Designing a nanobody against a plasmid stabilization protein

The starting design is a nanobody (VHH) of 126 residues, and modelling finds no settled way for it to sit on its target, a plasmid stabilization system protein from the Patescibacteria group. All structures and binding effects here are computed, not measured.

Target: MVLSYEVRLTSKCQKNIKKLSRVDLERCLAKIKVLESFSPKTTNVKKLQGIDSKVYRLRIGNIRVIFEVDSTTKIVWILEMGYRGGVYDDL

Starting nanobody: QVQLVESGGGLVQPGGSLRLSCAASGSISSFNAMGWYRQAPGKQRELVAHILGGILTYYADSVKGRFTISRDNAKNTVYLQMNSLKPEDTAVYYCNEAKLLSGDPARRPPSPDDSWGQGTQVTVSS

Numbering runs sequentially along each chain, with no antibody scheme. Every mutant alters the nanobody and is compared with the working design, the best so far.

How would affinity compare with L to M at position 52, G to S at 53 and Y to F at 58, all in CDR2? It is predicted to be lower. Neither version has a reliable pose, so contacts cannot say why.

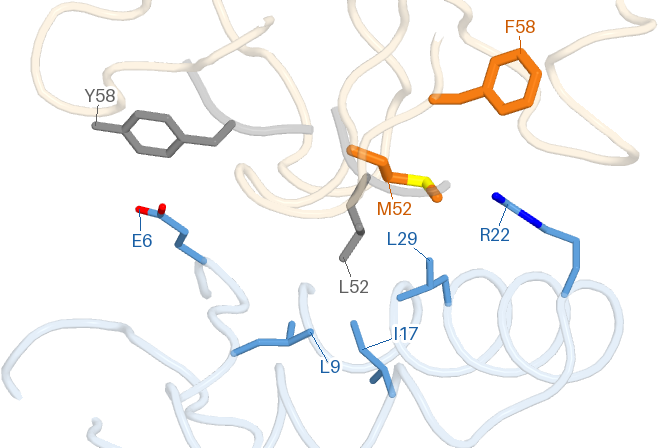
M52 and F58 near target E6, L9, I17 and L29, with old side chains gray, new ones orange and target residues blue. Each close-up shows one of several predicted models, with close polar atoms joined by dashes; only those that persist from model to model count as bonds in the text.

Are S to D at 30 and F to D at 31 in CDR1, with L to I at 101 in CDR3, harmful or helpful? Harmful, by prediction. CDR1 gains negative charge, but no defined interface emerges.

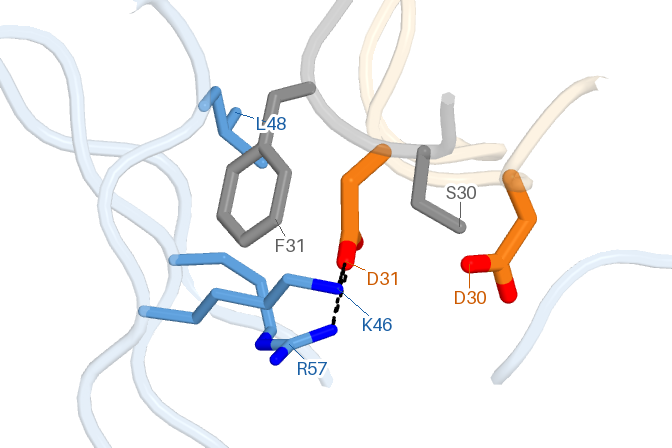
D30 and D31 with target K46, L48 and R57, the old binder overlaid on the new pose.

What follows from G to I at 53, L to M at 101 and S to F at 102? Predicted binding weakens. The added hydrophobic bulk leaves the placement uncertain.

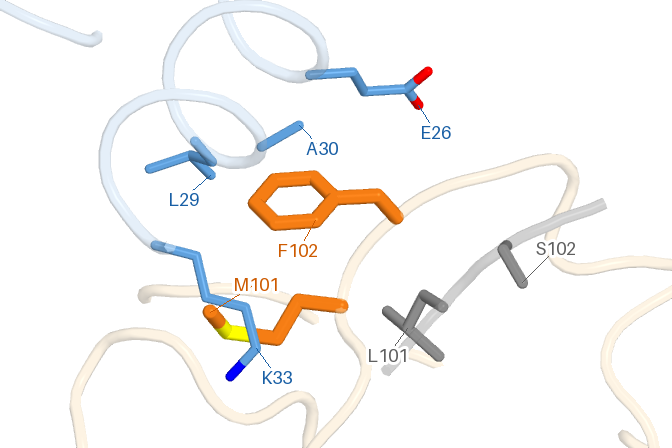
M101 and F102 with target E26, L29, A30 and K33, the old binder overlaid on the new pose.

Is G to Y at 54 in CDR2 favourable or unfavourable? It is computed to be unfavourable. A large ring replaces flexible glycine, though without a dependable pose the cause is unknown.

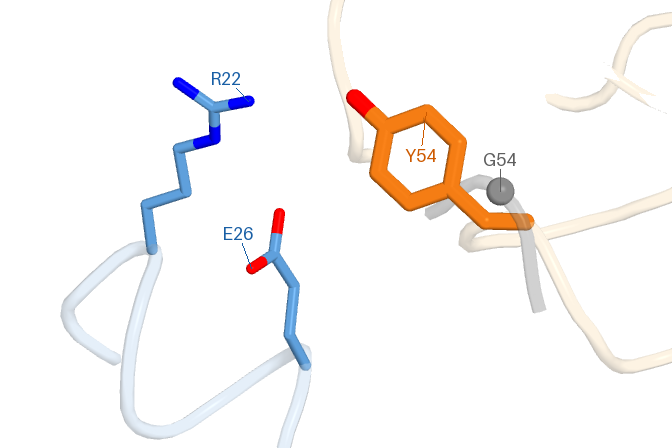
G to Y at 54, near target R22 and E26.

How would affinity compare with only I to Q at 55 in CDR2? It is expected to be lower. This polar side chain alone does not settle the nanobody on the target.

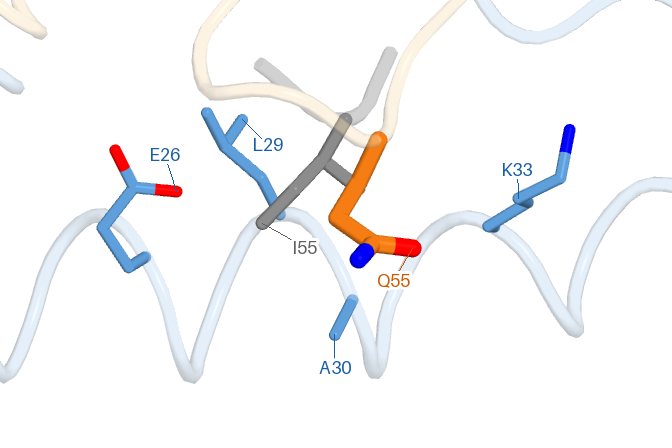
I to Q at 55, near target E26, L29, A30 and K33.

Do L to S at 52, Y to G at 58 and L to W at 101 harm or help? They are predicted to harm, again with no trustworthy contacts. The starting sequence remains the working design.

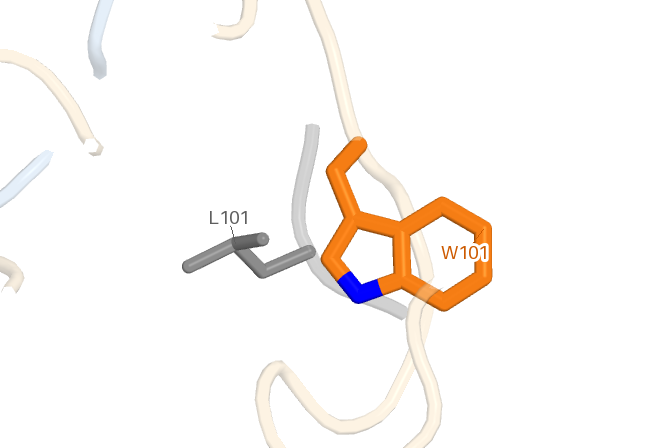
L to W at 101, the old binder overlaid on the new pose, with no target residue close enough to draw.

What do S to Y at 30, F to H at 31 and I to Q at 55 do to binding? Predicted binding strengthens, and a defined pose appears. The new Y30 lies against target R22 and E26 and hydrogen-bonds to E26. H31 rests on target K18 and L25 and bonds to the backbone of I17 and L20, while Q55 bonds to the backbone of target E26 and touches A30.

Rings with polar groups plausibly suit this helical surface, which mixes greasy and charged side chains. Q55 alone was predicted to hurt, so the CDR1 pair probably matters, though neither change is isolated. All three are carried forward.

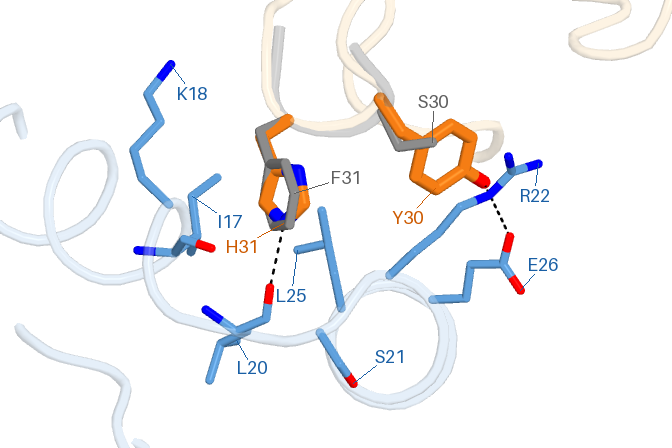
Y30 and H31 beside target I17, K18, L20, R22, L25 and E26.

Is L to V at 101 favourable or unfavourable? Neither; it looks neutral in the model. Both residues bond to target Q14 through their backbone, which a smaller side chain can leave intact. L101 stays.

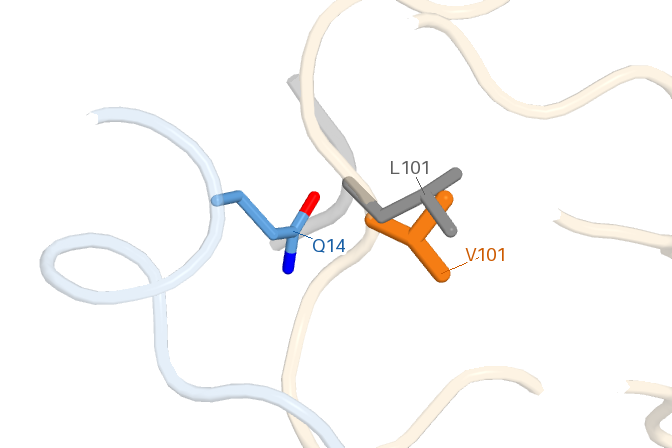
L to V at 101, beside target Q14.

How would affinity compare with Y to D at 30, H to D at 31 and L to D at 100? It is predicted to be far lower, and the pose becomes uncertain. The mutant gives up both CDR1 rings and the leucine resting on target S11 and Q14. Repulsion between D30 and target E26 may contribute.

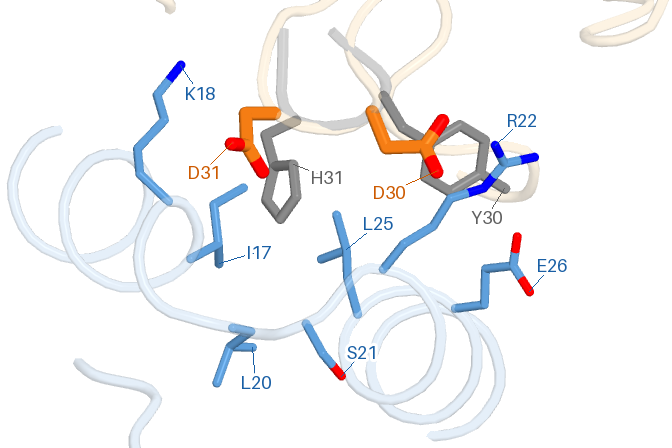
D30 and D31 overlaid on the earlier pose, near target K18, R22, L25 and E26.

Is Y to W at 58 harmful or helpful? Very helpful, by prediction. The tyrosine lay against E6 on a target strand; tryptophan keeps that contact, reaches L9 and hydrogen-bonds to the backbone of V7. Its broader ring and its NH probably suit a strand edge offering both hydrophobic surface and a backbone partner.

Elsewhere, the nanobody's Y30 gains target L25 and its L56 gains K33, while its H31 loses the bond to I17 and its D104 nears the like-charged E6. W58 joins the working design.

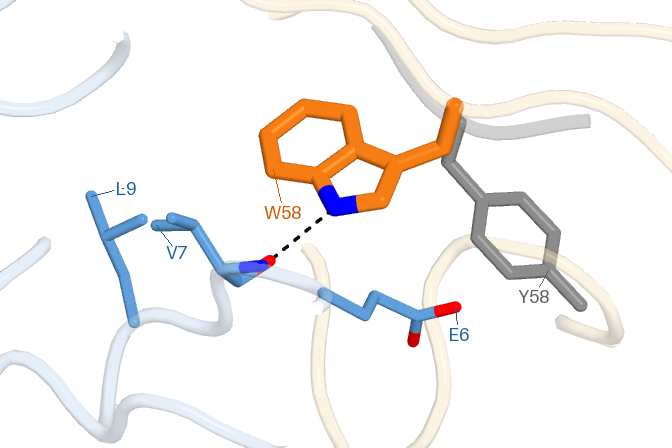
Y to W at 58, against target E6, V7 and L9.

What does T to P at 57 in CDR2 do to binding? Predicted binding becomes much weaker. Threonine only grazed target K33 and E36, and proline still grazes K33. However, the nanobody's Y30 and G54 lose their bonds to target E26, and W58 trades packing on E6 for a hydrogen bond. Proline's rigid backbone may distort CDR2, outweighing new CDR3 contacts with target Q14 and K15.

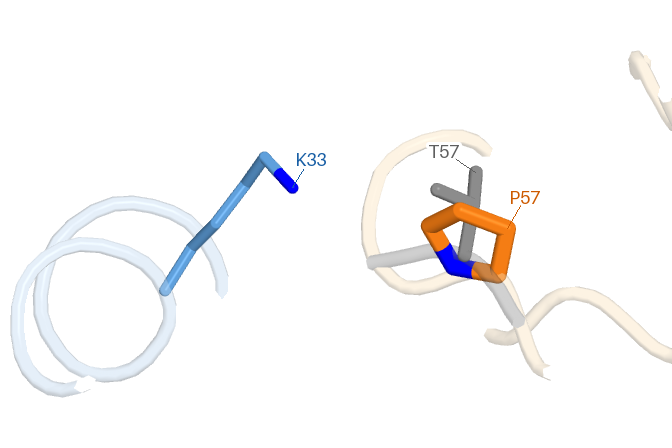
T to P at 57, near target K33.

Are Y to S at 30, G to Y at 54 and S to L at 102 favourable or unfavourable? They are computed to be strongly unfavourable, and no clear pose survives. G54 had bonded to target E26 through its backbone, so a ring there may not fit, though this mutant cannot separate the changes.

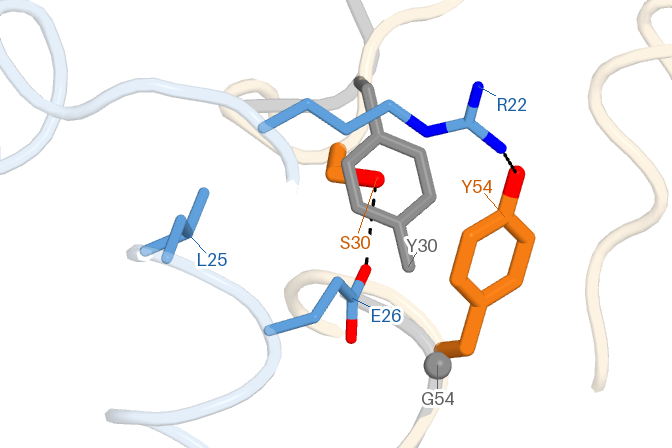
S30 and Y54 with target R22, L25 and E26.

How would affinity compare with Y to S at 30, L to D at 100 and S to L at 102? It is predicted to be comparable, and none is kept. S30 gives up the ring's packing but still bonds to target E26. D100 only brushes target Q14, while L102 settles against S11. The nanobody's H31 gains a backbone bond to target K18 as K99 loses one, and Q55 loses its bonds to E26.

Because S30 and L102 are tolerated here, Y54 is the likeliest cause of the previous loss. Likewise, tolerance of D100 casts suspicion on the CDR1 changes in the triple aspartate mutant.

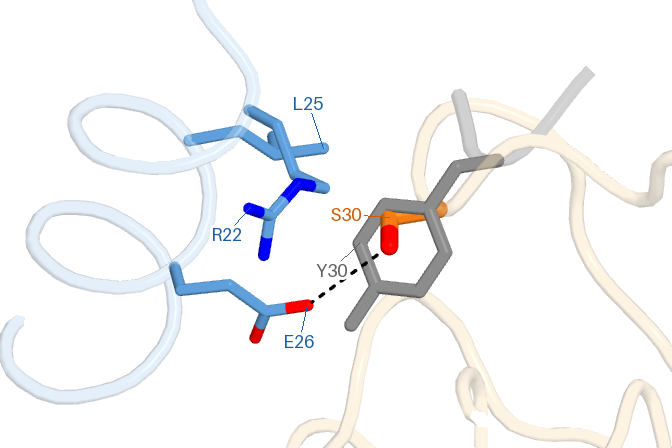
Y to S at 30, beside target R22, L25 and E26.

Does Y to F at 30 harm or help? Neither; the predicted effect is roughly neutral. Phenylalanine covers target R22, L25 and E26 as tyrosine did, but cannot bond to E26, and Q55 loses its bond to that residue's backbone. The hydroxyl seems dispensable while the ring remains. Y30 stays.

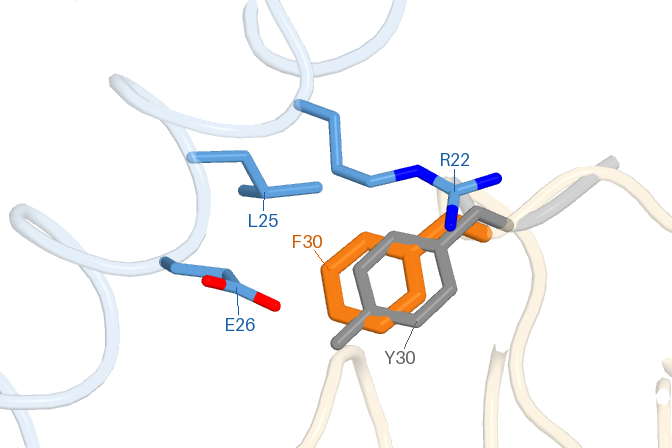
Y to F at 30, against target R22, L25 and E26.

What follows from Y to H at 30, L to F at 56 and S to T at 102? Predicted binding weakens. H30 keeps the bond to target E26 but misses L25, and T102 skims S11. L56 lay on target K33, whereas F56 reaches V7, L9, L29 and I32. Meanwhile W58 loses its E6 packing and V7 bond, and Q55 its bond to the E26 backbone. F56 may crowd the tryptophan, though the blame cannot be assigned to one change.

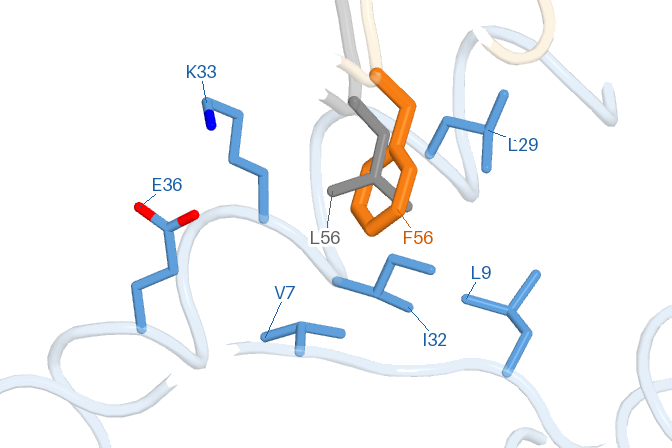
L to F at 56, among target V7, L9, L29, I32 and K33.

Is S to L at 102 alone favourable or unfavourable? It looks neutral in the model and is not kept. Serine makes no lasting contact and leucine hardly reaches target S11, suggesting a position at the rim of the interface.

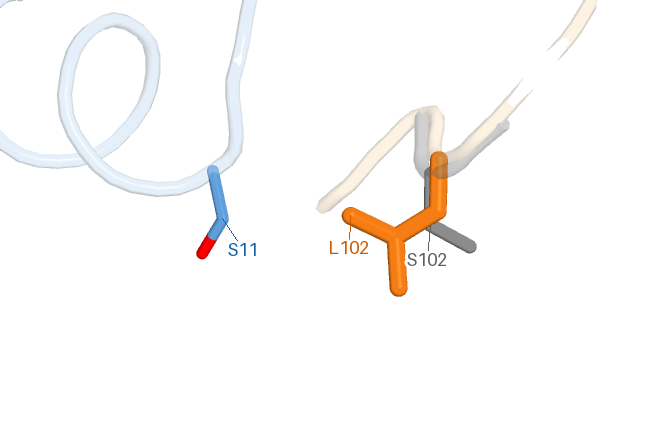
S to L at 102, near target S11.

How would affinity compare with only Y to G at 30? It is predicted to be far lower. Glycine scarcely touches target R22 and L25 and makes no bond to E26. The tolerated mutants kept either the packing (F30) or the bond (S30), so losing both may be the problem, perhaps along with a floppier loop.

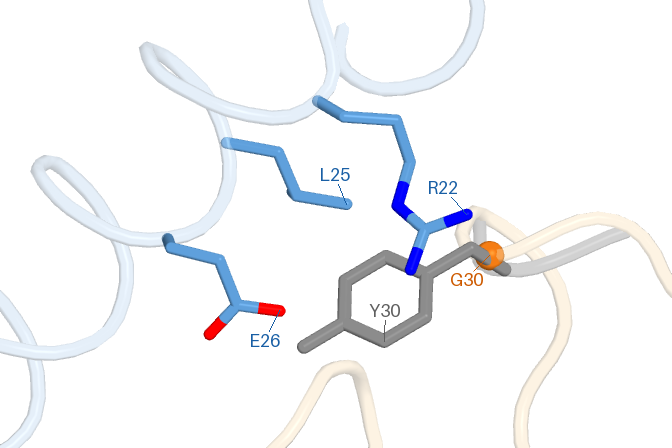
Y to G at 30, near target R22, L25 and E26.

Are N to T at 32, K to T at 99 and D to P at 104 harmful or helpful? Very harmful, by prediction. The nanobody's N32 side chain and K99 backbone both bonded to target K18, and D104 formed a salt bridge with target R8. The replacements make only glancing contacts. W58 also swaps its V7 bond for one to E6, and L56 and L100 lose packing. These losses probably outweigh any relief from removing a negative charge near target E6.

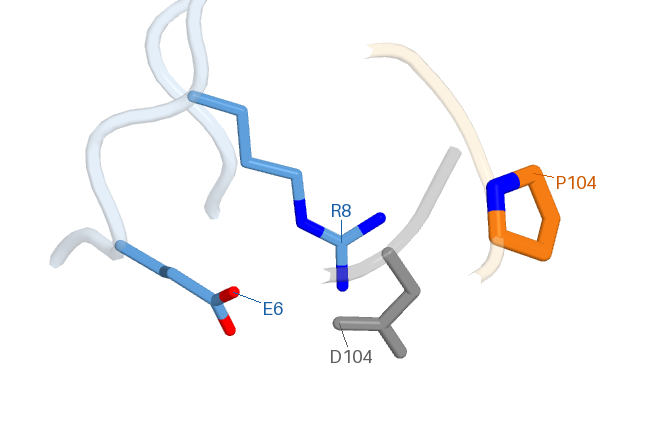
D to P at 104, near target E6 and R8.

What do L to P at 52, L to Y at 56 and L to A at 100 do to binding? Predicted binding becomes much weaker, with no reliable pose. The leucines had rested on target I17 and L29, on K33, and on S11 and Q14, respectively. Lost packing and a proline-strained CDR2 are plausible causes, untested separately.

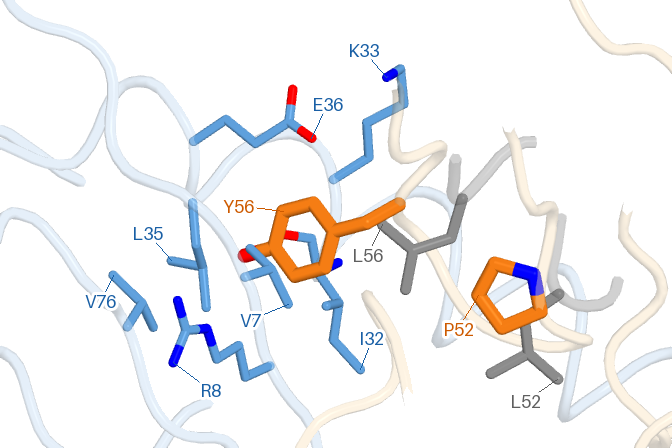
P52 and Y56 overlaid on the earlier pose, with target V7, R8, I32, K33 and E36.

The best design overall carries Y30, H31, Q55 and W58. It is predicted to bind far better than the start, with moderate confidence in its interface.

Final nanobody: QVQLVESGGGLVQPGGSLRLSCAASGSISYHNAMGWYRQAPGKQRELVAHILGGQLTWYADSVKGRFTISRDNAKNTVYLQMNSLKPEDTAVYYCNEAKLLSGDPARRPPSPDDSWGQGTQVTVSS

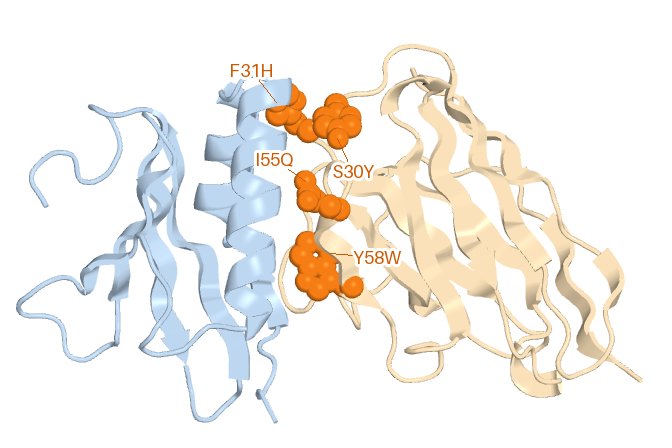
The final complex, with the target pale blue, the nanobody pale orange and the changed side chains as orange spheres.

The predictions favor a binder that spans the target's helices and the neighbouring strand. The clearest preference is tryptophan at 58, covering target E6 and L9 and bonding to the V7 backbone. Position 30 suits Y or F against target R22, L25 and E26, although serine bonding to E26 is tolerated in one combination.

With less direct evidence, they favor keeping H31 and N32 by target K18, L52 on I17 and L29, G54 and Q55 at E26, L56 on K33, and an acidic residue at 104 opposite R8. Positions 100 to 102 appear more forgiving. They argue against glycine at 30, proline at 57 and tyrosine at 54, and, from combined changes only, against aspartates at 30 and 31, proline at 52 and large rings at 56.